Substitutions in a minibinder against a Terrabacteria nucleotidyltransferase

The starting design was a helical minibinder of 94 residues, set with its first two helices against a nucleotidyltransferase family protein from the Terrabacteria group. None of these binders was made or assayed; all structures and binding effects are predictions.

Target sequence: MSMIQAGLNTFPTPNLEVLKSLPWKSFCHRWHIAELAVFGSILRDDFSATSDIDILVTFESDARQSLMTLARIKHELEDMTGREIDILTRPSIEQSHNTARKRNILESAKAIYVV

Starting binder: EEEDEEFEEKIEKIIDEIFEKLKKFFDDDELRRRLQKVIMKGALESLEQEFSLLDAFDIYWELINREFGDSPNWKKIKKEMEDIKEKVEELENQ

Predicted starting complex, target first:
């Protein structure tokens, strides 16, 4: 069987091992990212060919990142992974009023690169 | 400095102001994330071609209206966008 599976998927679904193999050191250096983590369905059995990849970013400094910077990071991640990226910053989730979502994300997120 | 850097700085301020002024109408985390995504998409689109600040703002308006025009808060959202547009018009005319 080639890279194409029978059924719903037209090409291999990325997994955590594929994500860990990407050039995170140079990426995080360019964007001043101290920790890059994944959360959500990529960590579970229900991750599919159509699932978004949820990424939690912690920057090296307390400096506020503009939405333009976040948009550029999201775009580059989408180019690297071939998937839609939902980017979330650690301060934004820590400030969330949805305590269940905040706990679930912060407790389940798995770092794939740490400076 | 380069004119492109000044334009990008103004765009960054405009899109940050849009998010800051509108986020209060999106109390649900998921709706707030949808707002952020729409604004980020507009930011990238506004840099793909040589736009004026007003043309860039019209991109943000169109995307926000398309995504949230049926929102019960649309009248309030529209008012905030109109107020920001006036600031953009002033910046454009300097």

The binder gathered Ile11, Glu12, Ile15 and Phe19 of helix 1, and Gln36, Ile39, Met40, Ala43 and Leu47 of helix 2, around Leu67 and Met68 on a target helix. Its Met40 and Leu44 followed that helix toward target Lys74 and His75. Among the polar contacts, binder Glu8 paired with target Arg72, binder Arg33 and Lys37 with Asp86 on a target strand, and binder Asp29 with Ser96 in a target loop. Each variant was built on the best design so far, the baseline.

1. Leu44Ile and Leu47Asp changed two helix 2 leucines, the first resting on target Ala71 and His75, the second on Met68. With these adopted, the target was predicted to be held far more weakly, and the baseline stood. No reliable pose emerged. A carboxylate beside methionine seemed the likelier liability, though the substitutions were not separated.

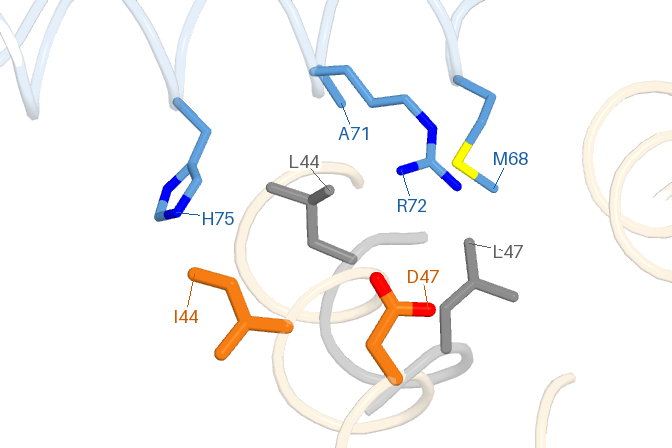
Leu44Ile and Leu47Asp laid onto the earlier pose near target Met68, Ala71 and His75, with old side chains gray, new ones orange and target residues blue. Each close-up shows one of several predicted models, with close polar atoms joined by dashes; the text follows the consensus of the predictions, so the two can differ.

2. Ile15Thr, Arg33Phe and Ile39Trp came next. Both isoleucines touched target Leu67, the first also Met68, while the arginine paired with target Asp86. Swapping these in left a much weaker predicted binder, which was discarded. It could not be placed with confidence; added polarity and bulk around target Leu67 may have spoiled the fit.

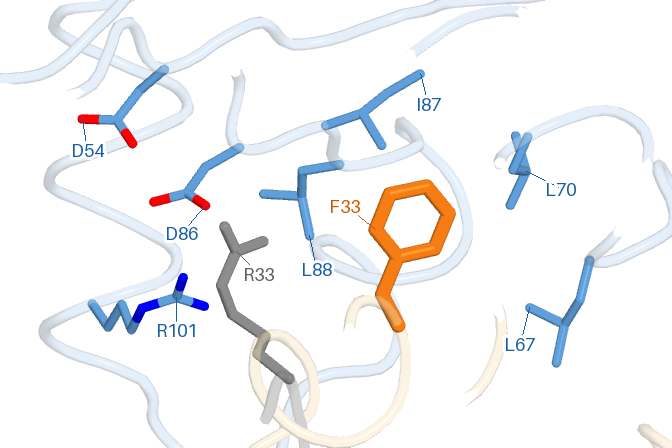
Arg33Phe laid onto the earlier pose near target Asp86, Leu88 and Arg101.

3. Glu8Trp and Phe19Val altered helix 1, where the glutamate formed a salt bridge with target Arg72 and the phenylalanine leaned on Leu67. The computed verdict was strongly detrimental, and neither was kept. Without a dependable pose, I could only suspect the loss of a charge pair together with some hydrophobic cover.

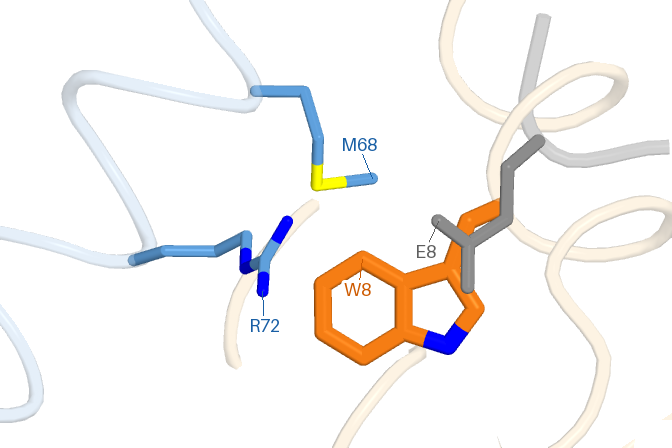
Glu8Trp beside target Met68 and Arg72.

4. Glu12Ala and Lys23Ala shortened two helix 1 side chains. The glutamate lay against target Ser66 and Met68; the lysine had no regular partner. With both adopted, the target was expected to be held more tightly, and this became the baseline. Binder Ala12 still touched target Met68, now joined by binder Glu8, while binder Leu44 left target Ala71. Alanine may have steadied the helix and better suited a nonpolar neighbor.

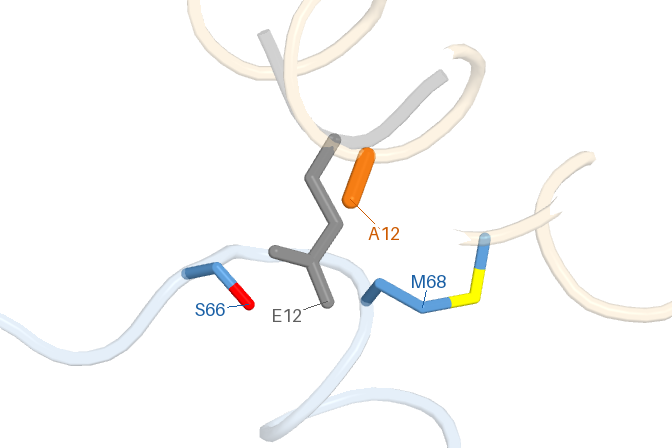
Glu12Ala beside target Ser66 and Met68.

5. Glu8Asp, Ile39Val and Leu47Met changed, respectively, contacts with target Met68 and Arg72, with Leu67, and with Met68. The exchange gave a weaker modelled binder and was dropped. Binder Asp8 kept only the salt bridge, Val39 scarcely reached its partner, and Met47 spanned target Met68 and Arg72. Binder Ile15 also lost target Met68, suggesting looser packing around the hydrophobic patch.

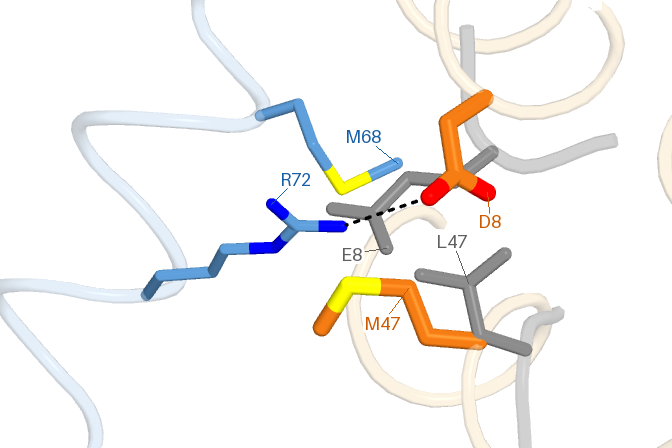
Leu47Met and Glu8Asp near target Met68 and Arg72.

6. Asp16Ser, Asp29Glu and Glu30Asn replaced three acids. Binder Asp16 touched target Ser66 and hydrogen-bonded to the Leu67 backbone; binder Asp29 bonded to target Ser96 and the His97 and Asn98 backbone; binder Glu30 grazed target Arg101. The prediction was heavily unfavorable, so the baseline stayed. The new serine and asparagine made no lasting contacts. The glutamate kept target Ser96 and paired with Arg101 but lost the backbone bonds, perhaps being too long for the loop.

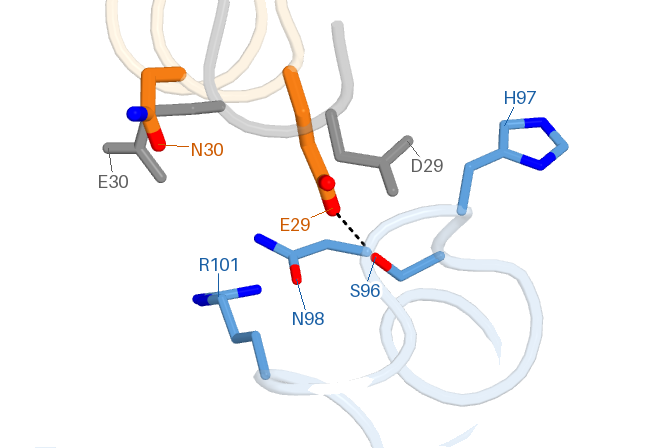
Asp29Glu and Glu30Asn near target Ser96, His97, Asn98 and Arg101.

7. Arg33His came with Phe51Met in a binder loop and Glu86Lys in binder helix 4. Only the arginine had steadily engaged the target, at Asp86 and the Ile87 backbone. Adopting the set tightened the predicted hold, and all three were carried forward. Binder His33 hydrogen-bonded to target Asp86 and lay against it and Leu88, while the other two found no partner. A compact polar ring plausibly suited this strand, although its share of the gain was not isolated.

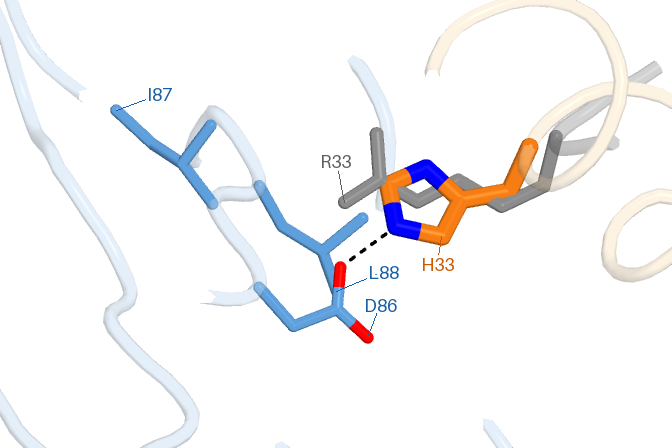
Arg33His beside target Asp86, Ile87 and Leu88.

8. Asp16Lys, Glu30Met and Leu47Phe involved the aspartate at target Ser66 and Leu67, a glutamate now paired with Arg101, and the leucine on Met68. Swapping them in left a far poorer predicted binder, which was set aside. The methionine and phenylalanine still touched their partners, but the salt bridge was gone, the lysine disengaged, and binder Met40 lost target Leu67. Lost polar contacts and disturbed packing could both have contributed.

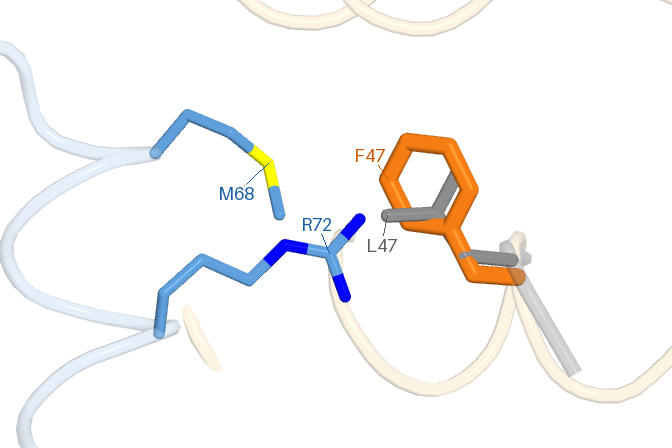
Leu47Phe near target Met68 and Arg72.

9. Ile11Asp, Glu30Lys and Lys37Leu changed an isoleucine on target Met68 and the salt-bridge partners of target Arg101 and Asp86. The computed effect was negligible, and the baseline was retained. Both bridges disappeared and much of binder helix 1 withdrew from target Met68, while binder Asp29 regained the target Asn98 backbone. The contacts did not explain why so much loss was tolerated.

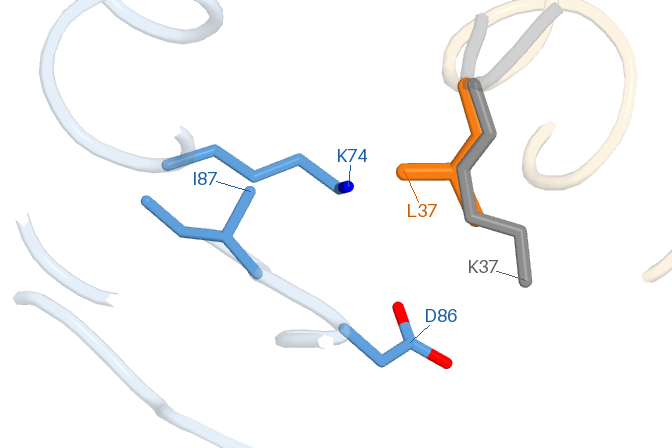
Lys37Leu near target Lys74, Asp86 and Ile87.

10. Ile15Phe and Asp29Thr replaced the isoleucine on target Leu67 and Met68 and the aspartate bonded to Ser96 and the His97 backbone. With these in place, the modelled hold was far weaker, and neither was kept. No trustworthy arrangement was found. The ring may have crowded the patch, and threonine may have been a poor stand-in for a carboxylate.

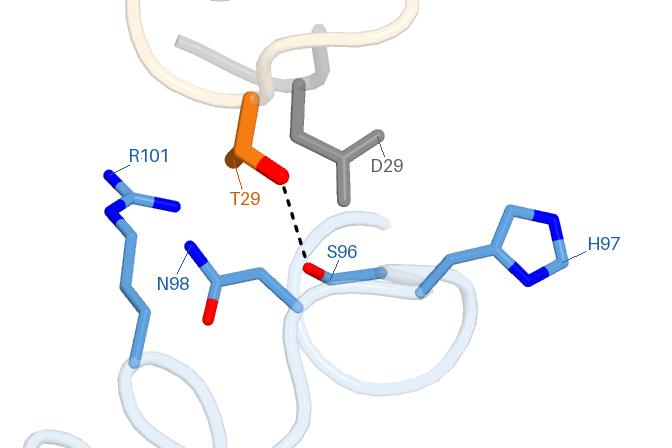
Asp29Thr near target Ser96, His97 and Asn98.

11. Asp16Thr, Asp29His and Lys37Tyr altered the polar links to the target's Leu67 backbone, Ser96 loop and Asp86, respectively. The predicted verdict was severely detrimental, leaving the baseline unchanged. The threonine had no steady partner, the histidine shifted toward target Ser92 and Ile93, and the tyrosine bonded to target Glu84. Binder Met40 lost target Leu67, and the new hydrogen bonds apparently did not repay the losses.

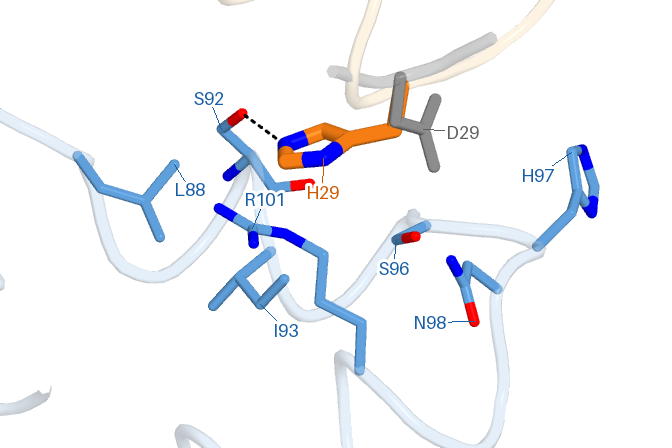
Asp29His among target Ser92, Ile93 and Ser96.

12. His33Phe, Lys37Ser and Leu44Phe changed both partners of target Asp86 and the leucine, by now back on target Ala71. These swaps made a much weaker computed binder and were rejected. Binder Phe33 lay among target Leu88, Ser92, Ile93 and Arg101, the serine lost touch, and binder Phe44 met target His75 instead. Abandoning target Asp86 may have hurt, as may the loss of target Leu67 by binder Met40.

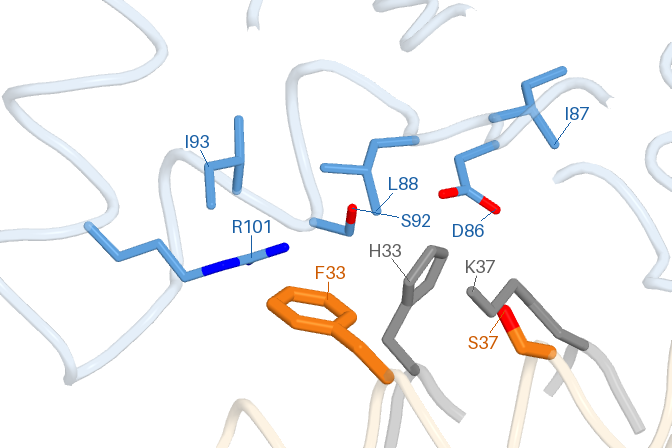
His33Phe and Lys37Ser near target Asp86, Leu88, Ile93 and Arg101.

13. Glu8Arg, Gln36Met and Met40Ala replaced the glutamate at target Met68 and Arg72, the glutamine on Leu67, and the methionine spanning Leu67, Leu70 and Ala71. Were they adopted, the target would be held far more weakly, by prediction, so the baseline stood. Binder Met36 kept its contact, but the alanine reached only target Ala71 and the arginine faced target Arg72. A packing gap and charge repulsion were both plausible causes.

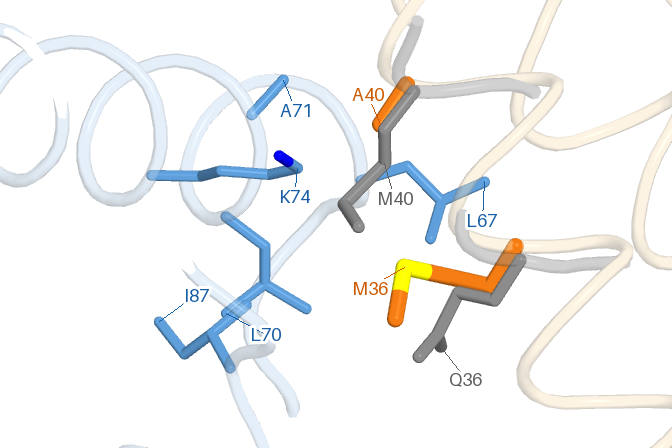
Met40Ala and Gln36Met near target Leu67, Leu70 and Ala71.

14. Asp29Gln, His33Ile and Lys37Asn ran along helix 2, where the old residues met the target's Ser96 loop, Asp86 and Leu88. Swapping them in gave a greatly weakened modelled binder, which was dropped. The isoleucine still touched target Asp86 and Leu88, and the asparagine hydrogen-bonded to Asp86, but the glutamine only brushed its neighbors. I suspected the missing loop bonds most.

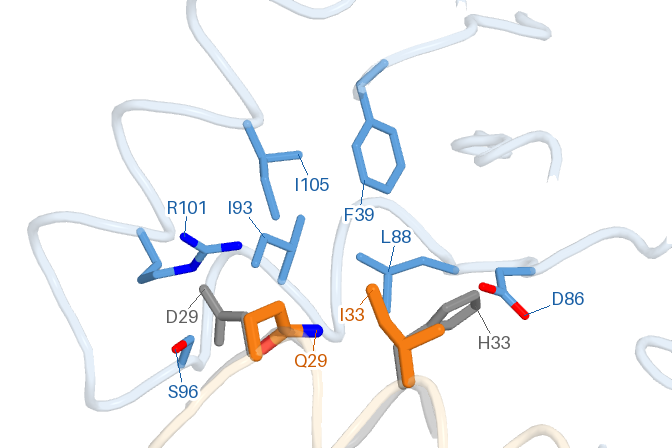
Asp29Gln and His33Ile near target Asp86, Leu88 and Ser96, with the old binder laid onto the new pose.

15. Asp16Leu and Asp29Gln exchanged the aspartates bonded to the target backbone at Leu67 and His97. The computed verdict was sharply unfavorable, and the baseline remained. The pose was too uncertain to read. Short carboxylates accept backbone hydrogen bonds well, and these may have helped position the binder.

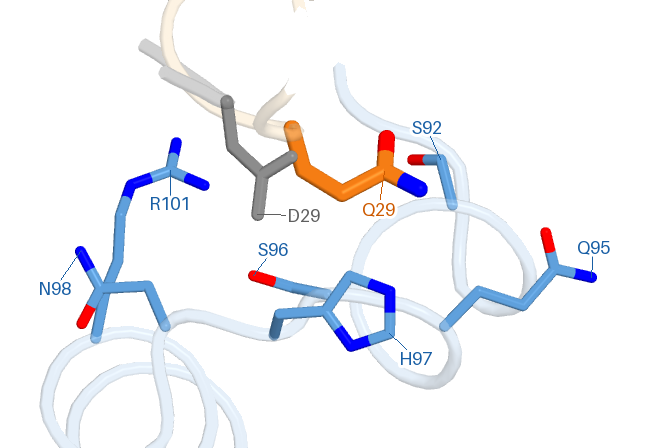
Asp29Gln near target Ser96, His97 and Asn98.

16. Glu8Gln, Ile15Val and Glu30Lys altered the acids paired with target Arg72 and Arg101, and the isoleucine on Leu67 and Met68. With these adopted, the target was expected to be held about as tightly, so the baseline was kept. The glutamine hydrogen-bonded to target Arg72, while the valine and lysine only skimmed the old partners. Neither salt bridge seemed essential.

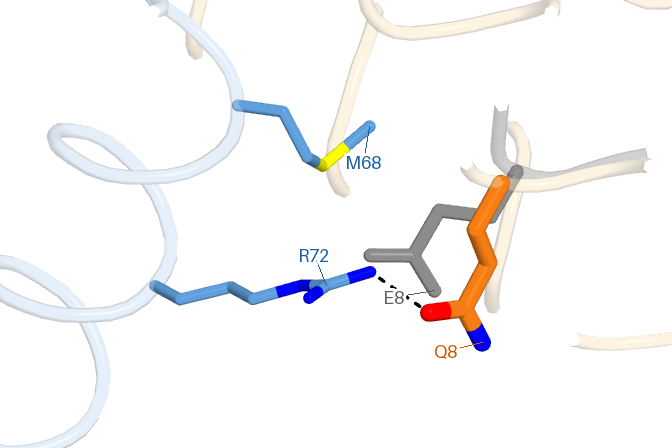
Glu8Gln beside target Met68 and Arg72.

17. Glu8Ile and Leu44Phe replaced the glutamate at target Met68 and Arg72 and the leucine on Ala71. The pair left a far weaker predicted binder and was discarded. The isoleucine kept only target Met68, and the phenylalanine moved to His75. Binder Met40 lost target Leu67, as in the earlier Leu44Phe variant, hinting that the ring displaced helix 2.

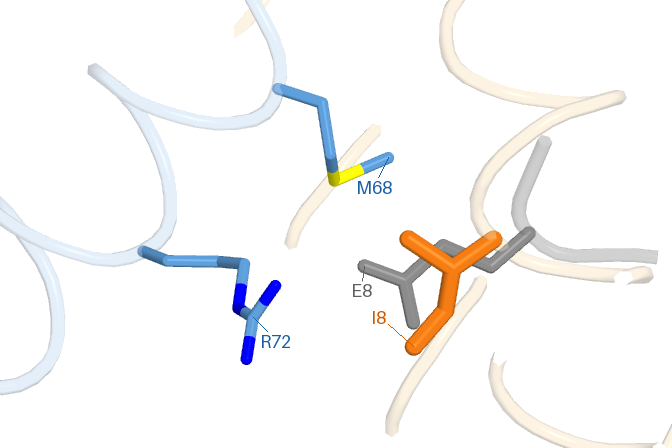
Glu8Ile beside target Met68 and Arg72.

18. Met40Leu, Lys41Arg and Leu44Ile clustered on helix 2. The methionine covered target Leu67, Leu70 and Ala71, the lysine had no consistent partner, and the leucine touched Ala71. The predicted verdict was beneficial, making this the baseline. Binder Leu40 added target Lys74, binder Ile44 added target Lys74 and His75, and binder Arg41 bridged target Glu78 and Glu84 despite the nearby Lys74 charge. Broader packing and new salt bridges probably outweighed the loss of binder Asp16's contacts.

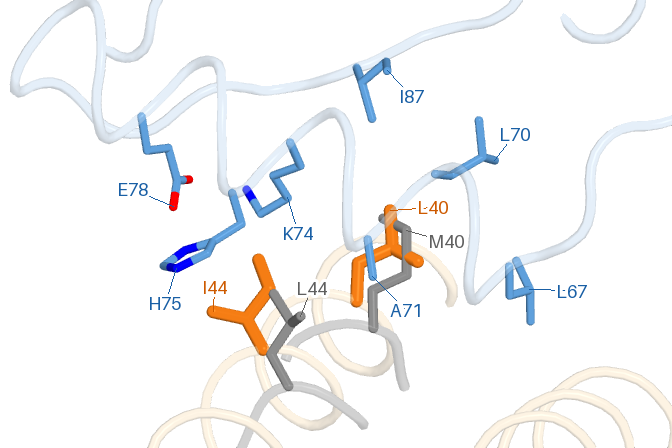
Met40Leu and Leu44Ile along target Leu67, Leu70, Ala71, Lys74 and His75.

19. Ile15Tyr, Arg41Asn and Ile44His changed the isoleucine on target Leu67 and Met68, the arginine bridging Glu78 and Glu84, and the isoleucine on Ala71, Lys74 and His75. Adopting them greatly loosened the predicted hold, and they were not kept. The tyrosine retained both contacts, while the asparagine and histidine hydrogen-bonded to target Lys74 and His75, respectively. Those bonds were presumably a poor trade for the salt bridges and nonpolar packing.

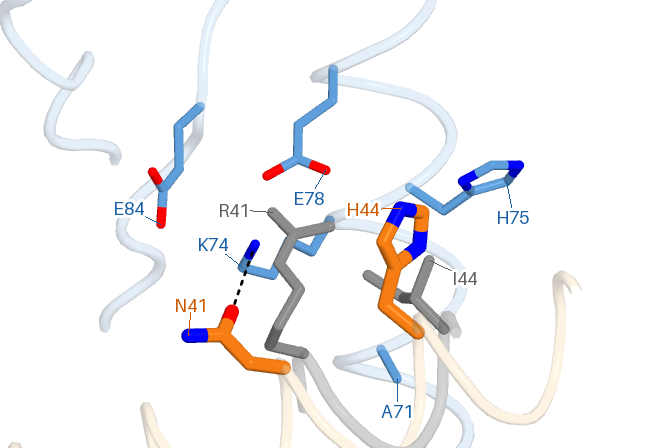
Ile44His and Arg41Asn near target Lys74, His75, Glu78 and Glu84.

The best design was variant 18, carrying Glu12Ala, Lys23Ala, Arg33His, Met40Leu, Lys41Arg, Leu44Ile, Phe51Met and Glu86Lys. It was predicted to bind far better than the start, with a confidently modelled interface.

Final binder: EEEDEEFEEKIAKIIDEIFEKLAKFFDDDELRHRLQKVILRGAIESLEQEMSLLDAFDIYWELINREFGDSPNWKKIKKEMEDIKKKVEELENQ

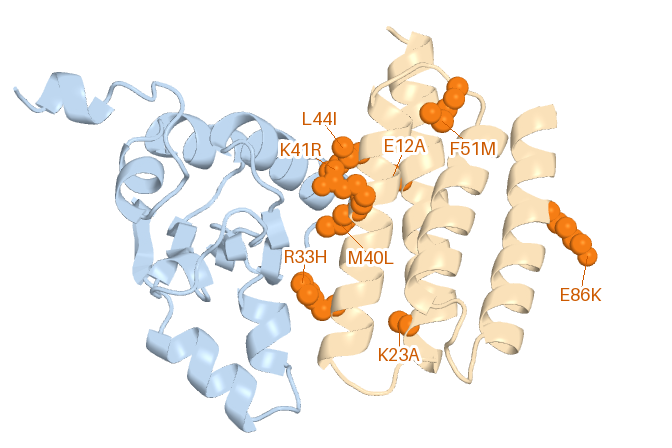
The whole final complex, with the target pale blue, the binder pale orange and side chains that differ from the start as orange spheres.

Since substitutions always came in groups, preferences at single positions remained inferences. The predictions favored a close, largely nonpolar fit around target Leu67 and Met68, supplied by binder residues including Ala12, Ile15, Phe19 and Leu47. Further along the target helix, they favored medium aliphatic side chains at binder positions 40 and 44, and an arginine at 41 to reach target Glu78 and Glu84.

At the polar end, they favored binder His33 against target Asp86 and Leu88, and binder Asp29 at the target's Ser96 loop. Every variant replacing that aspartate fared far worse. The same held for binder Asp16, although its contacts were absent from the final model. Binder positions 11, 30 and 37 looked more forgiving, and position 8 tolerated a glutamine that still bonded to target Arg72. The predictions argued against aromatic rings at binder positions 15, 44 and 47, an acid at 47, alanine at 40, and a positive charge facing target Arg72.